User: A tyrosine on a strand of peptidyl-tRNA hydrolase lies amid the site covered by this 78-residue minibinder. How does the binder meet it?

Target: MEREIVQYHIVNSDLIKAYNVPSSKMSVQIGHGCTIIAVEYGHTNLFKEWYGERGNKQKKIVLRGKEKELNKLIELGAIPVYDNGINHVPPGSMTEVVFPPMPKEEAPKIIKRLQIYNG

Starting binder: SEEEEREWLEQALINLKRSLRQLVRIVERAEKKGRPTSMVKFRLRIRLKFAEKTEKKLGKPDEEFEKLRKKVKEKLAQ

The two are predicted to dock like this:
Amino acid sequence: MEREIVQYHIVNSDLIKAYNVPSSKMSVQIGHGCTIIAVEYGHTNLFKEWYGERGNKQKKIVLRGKEKELNKLIELGAIPVYDNGINHVPPGSMTEVVFPPMPKEEAPKIIKRLQIYNG
Amino acid sequence: SEEEEREWLEQALINLKRSLRQLVRIVERAEKKGRPTSMVKFRLRIRLKFAEKTEKKLGKPDEEFEKLRKKVKEKLAQ
């Protein structure tokens, strides 16, 4: 009944390595991404389905990728999340990208090859 | 140190210019697809304010940023 709808997050592994960003700070950035999606896409049918229609569980998958991959994902519709300089990361650093909820089978092939963020 | 702070601010302005270019492209794609742009433009406006503050703290004009600032303001006025 119910196709699997997923909100994909892809954290910036280059940023994490360069600044030794702890998982607690990345968790905040993922939360920021969730807020952007809810505010900007909450009216869409896919968001509503993901949010709870027909027993959906608000599934999120958090991956990691290099900045080059994140830039390509932005071209495919991902929304960049930027930081304001928490814990010595310069302002304007891209911490992750997030897709609006989508059917799992429609995910770009790039994200299917990315590793899970084990933070 | 003043040198470390200056280097940090220089890196921040580089990052902020990149983020402004990316957000402008996102606004343009949303306009092309007929999607609402008000919240993306709000994010763009916030980023611009941070970039302007950073340039002021650095105390020297950045020609590339001045061109970008003009483009961003034109986009925000639409």

Advisor: Both binder helices touch that tyrosine, target Y82, and the first also reaches the target's H88–P91 loop. Structures and outcomes here are all computed predictions, not laboratory measurements.

User: Do W8->D and R47->N together strengthen binding?

Advisor: No, predicted binding gets weaker. In the first helix, binder W8 rests against target Y19, H88, V89 and P90. In the second, R47 touches target Y82 and hydrogen-bonds to N84 and the D83 backbone. The variant cannot be placed reliably, and neither substitution can be blamed alone.

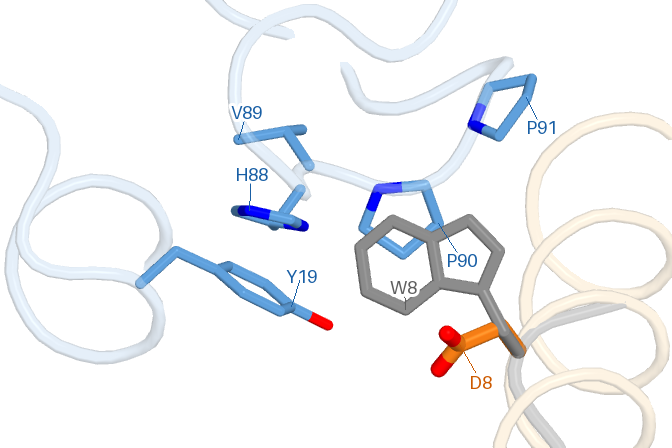
W8->D overlaid on the earlier pose near target Y19 and H88–P91, with the old side chain gray, the new orange and target residues blue. Here and below, any dashes link polar atoms that lie close in one sampled model; the text follows the consensus of the predictions, so the two can differ.

User: Would R43->A help or hurt?

Advisor: It is predicted to hurt. Binder R43, in the second helix, lies against target I36 and forms a salt bridge with E40. Alanine lacks both reach and charge, a plausible cause, though the variant's placement is uncertain.

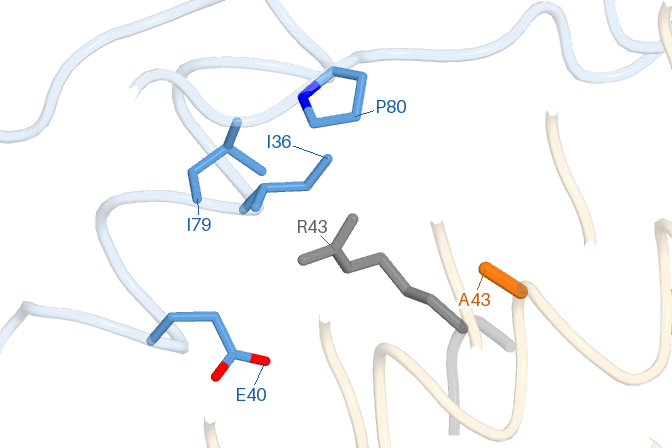
R43->A beside target I36 and E40.

User: Would R43->Q be a step backward or forward?

Advisor: Backward: modelled binding worsens, again without a dependable pose. Glutamine is longer than alanine and polar, but that apparently cannot replace arginine. The starting sequence remains the working design.

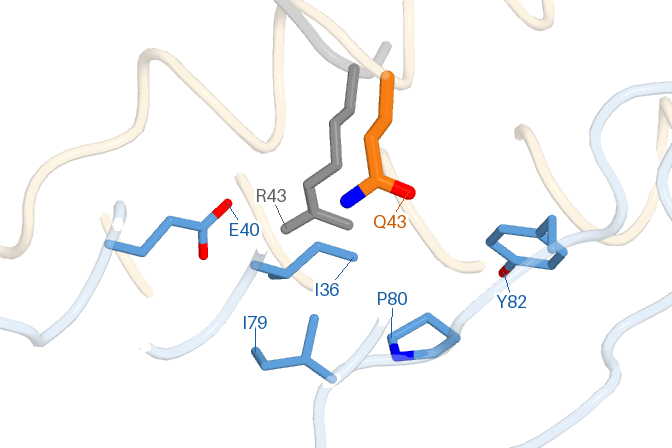
R43->Q beside target I36, E40 and Y82.

User: What does S19->A do to binding?

Advisor: It greatly strengthens predicted binding and enters the working design. Both side chains touch target Y82 from the first helix, but alanine may avoid the cost of burying a hydroxyl. Binder R47 also gains a hydrogen bond to the target's Y82 backbone, while binder F50 loses contact with target N84.

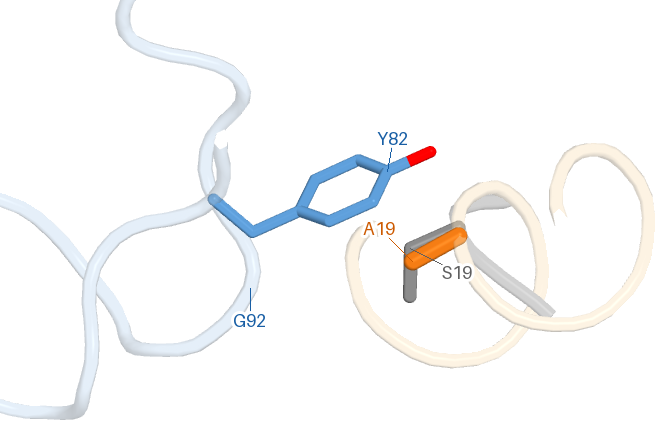
S19->A beside target Y82 and G92.

User: Should W8->V with I26->L go into affinity maturation?

Advisor: No, the pair is predicted to undermine binding severely. Binder W8 covers the target's H88–P91 loop, and I26, further along the first helix, meets target P80. Valine probably covers too little, but without a trustworthy pose or separate substitutions, the cause stays open.

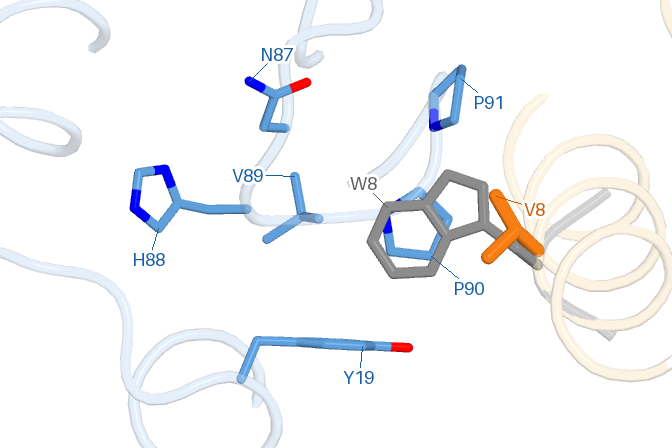
W8->V overlaid on the earlier pose near target Y19 and N87–P91.

User: What happens if we go with A19->Y and R43->K?

Advisor: Computed binding gets much weaker, with no reliable placement. Tyrosine may crowd target Y82 where alanine fits, and lysine may not reproduce arginine's hold on target I36 and E40. This round cannot separate the two.

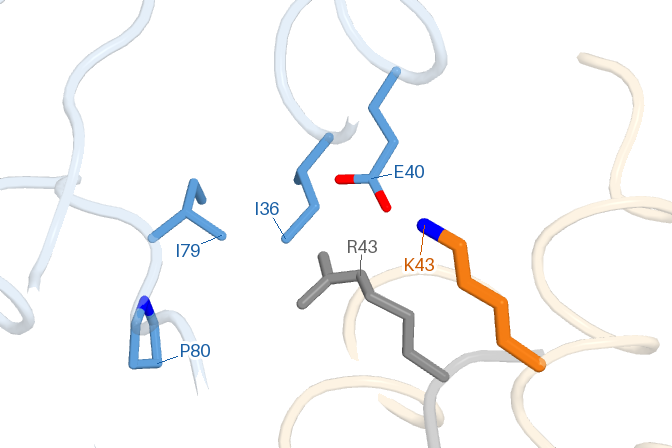
R43->K beside target I36 and E40.

User: Does R47->Q strengthen binding?

Advisor: Yes, predicted binding strengthens, and the working design takes it. Glutamine gives up the hydrogen bond to the target's Y82 backbone but still touches Y82 and bonds to N84. Binder F50 regains contact with target N84, so the smaller, neutral amide may let its neighbours settle better.

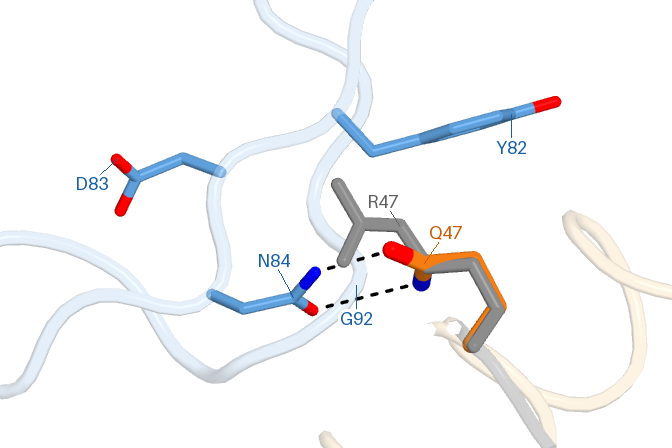
R47->Q beside target Y82, D83 and N84.

User: Would R18->K with R43->K help or hurt?

Advisor: They are expected to hurt. In the first helix, binder R18 pairs with target E67 and hydrogen-bonds to the G92 backbone, whereas lysine only grazes E67. Binder K43 makes a salt bridge with target E40 but loses arginine's contact with I36 and its bond, in this design, to the P80 backbone. Binder R29 and R35 also release target I74 and Y41. Either substitution could be responsible.

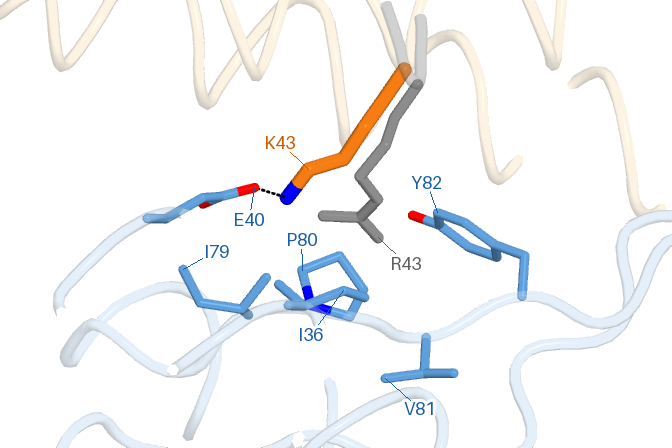
R43->K beside target I36, E40 and P80.

User: Would L16->S be a step backward or forward?

Advisor: Backward, by the prediction. Binder L16, in the first helix, sits against target P91 and G92, while serine hardly reaches P91. The proline ring probably needs a larger nonpolar partner.

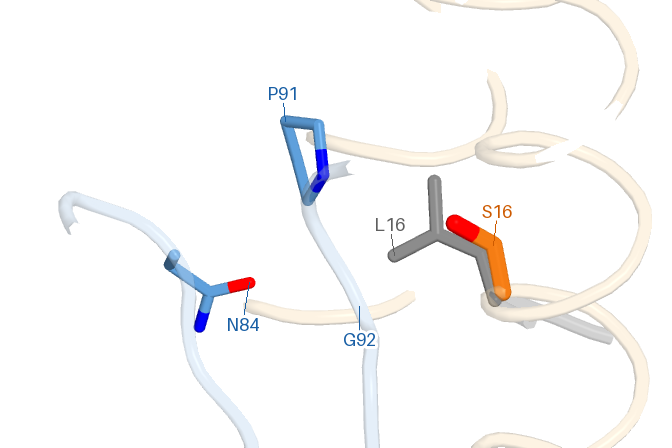
L16->S beside target P91 and G92.

User: What does R18->A do to binding?

Advisor: It weakens modelled binding. The links to target E67 and G92 disappear, and alanine makes no lasting contact in their place. Losing a positive charge near E67 is a likely reason, although neighbouring contacts shift too.

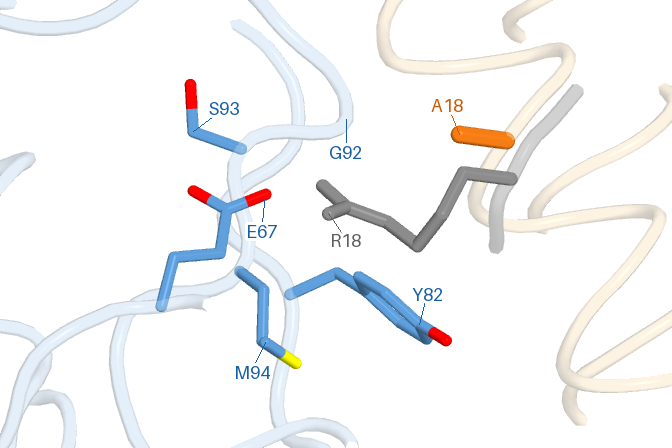
R18->A beside target E67 and G92.

User: Should A19->G go into affinity maturation?

Advisor: It is optional, as predicted binding is about the same, and the working design keeps alanine. Glycine scarcely meets target Y82, while binder W8 and R29 gain contacts with target P91 and E75. This suggests that alanine's advantage over serine lies more in shedding the hydroxyl than in its own packing.

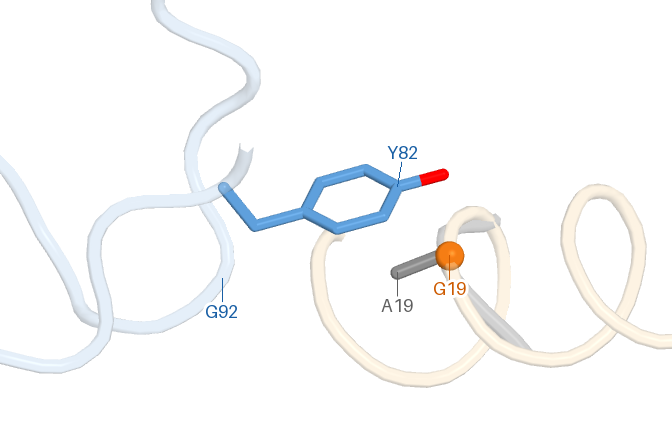
A19->G beside target Y82 and G92.

User: What happens if we go with Q47->Y?

Advisor: Computed binding gets weaker. Tyrosine touches target Y82 and hydrogen-bonds to N84 just as glutamine does, so the local contacts don't explain it. Farther away, binder W8 loses contact with target Y19.

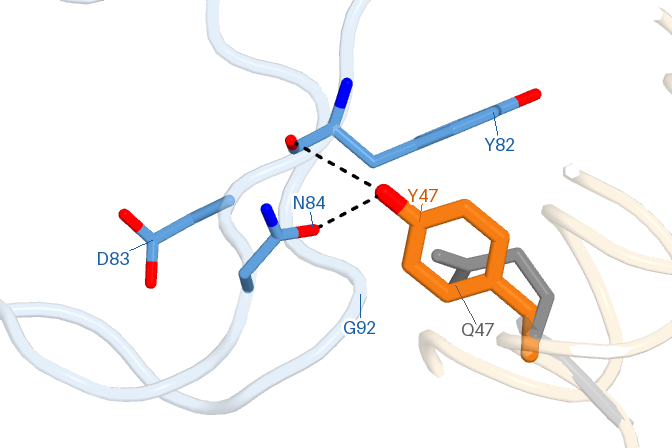
Q47->Y beside target Y82 and N84.

User: Does A19->E strengthen binding?

Advisor: No, predicted binding gets far weaker. The binder adopts a different pose, with its new glutamate near the like-charged target E40. A long, charged side chain probably cannot fit where alanine meets target Y82.

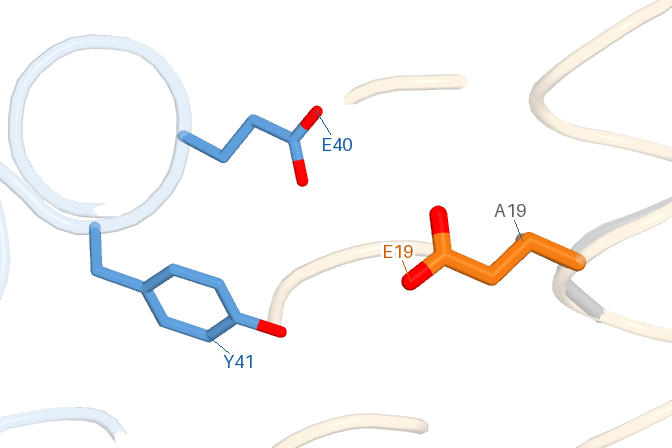
A19->E near target E40 and Y41, with the old binder overlaid on the variant's pose.

User: Would R18->K alone help or hurt?

Advisor: Neither, really, in the prediction, so arginine stays. Lysine loses the salt bridge to target E67 and the bond to G92, yet unlike alanine it keeps a positive charge near E67, which may suffice. That points to R43->K as the likelier liability when the two are paired.

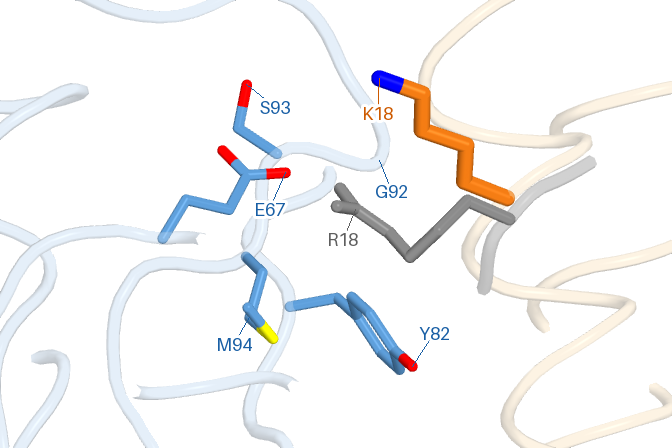
R18->K beside target E67 and G92.

User: Would L16->F with R35->M be a step backward or forward?

Advisor: Forward: modelled binding improves, and both join the working design. Phenylalanine keeps leucine's contacts with target P91 and G92, and aromatic rings often suit proline. In the binder's loop, M35 still lies against target Y41, without arginine's hydrogen bond. Binder W8 also picks up target P91. Better nonpolar packing is plausible, but neither substitution earns the credit alone.

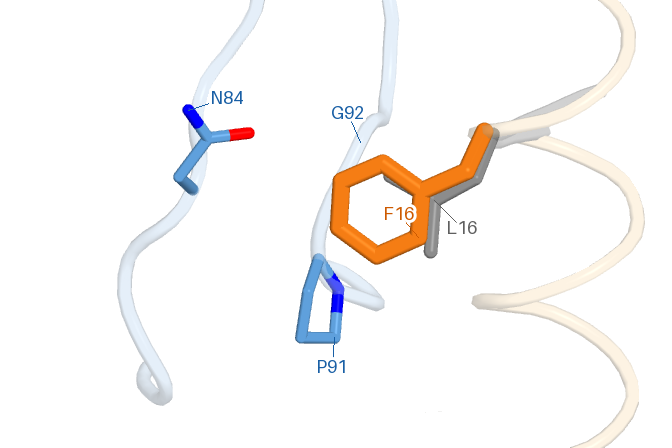
L16->F beside target P91 and G92.

User: What do N15->D and I46->L do to binding?

Advisor: They weaken predicted binding and are left out. In the first helix, binder D15 keeps asparagine's contacts with target G92 and S93 but loses the hydrogen bond to the P91 backbone, which aspartate cannot donate. In the second, binder I46 just brushes target N84, and leucine finds no stable partner. The missing donor is a reasonable suspect, though not isolated.

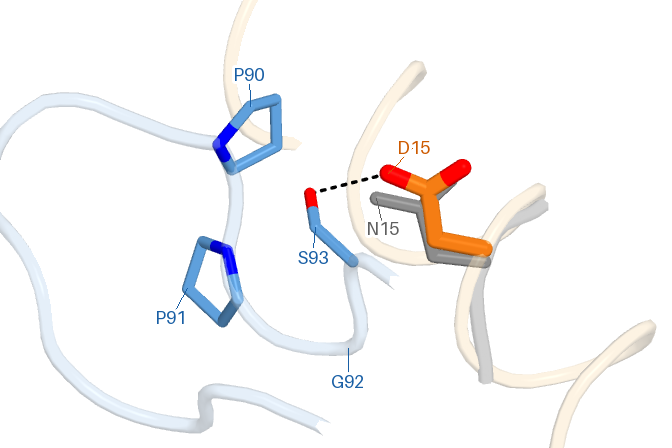
N15->D beside target P91, G92 and S93.

User: Which design comes out best overall?

Advisor: The one carrying L16->F, S19->A, R35->M and R47->Q. It is predicted to bind far better than the start, with a confidently modelled interface.

Final binder: SEEEEREWLEQALINFKRALRQLVRIVERAEKKGMPTSMVKFRLRIQLKFAEKTEKKLGKPDEEFEKLRKKVKEKLAQ

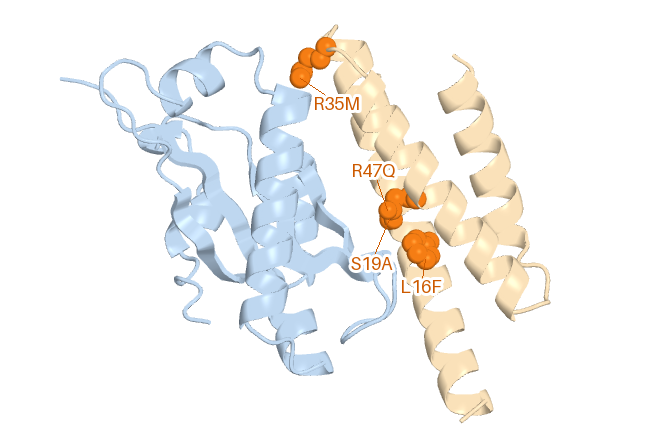
The final complex, with the target pale blue, the binder pale orange and side chains that differ from the start as orange spheres.

User: What does this target want from a binder?

Advisor: Around target Y82, the predictions favor a tiny side chain without a polar group at binder position 19, and glutamine over arginine or tyrosine at 47. Along the target's H88–S93 stretch, they favor a large nonpolar residue at binder position 16 and, judging only from paired substitutions, tryptophan at 8 and a hydrogen-bond donor at 15.

They also favor binder R43 against target I36 and E40, and arginine or lysine at binder position 18 near target E67. Binder M35 against target Y41 is supported only alongside binder F16.

On the binder, they argue against serine, glutamate and probably any bulk at 19, a small polar residue at 16, alanine at 18, and replacing the arginine at 43.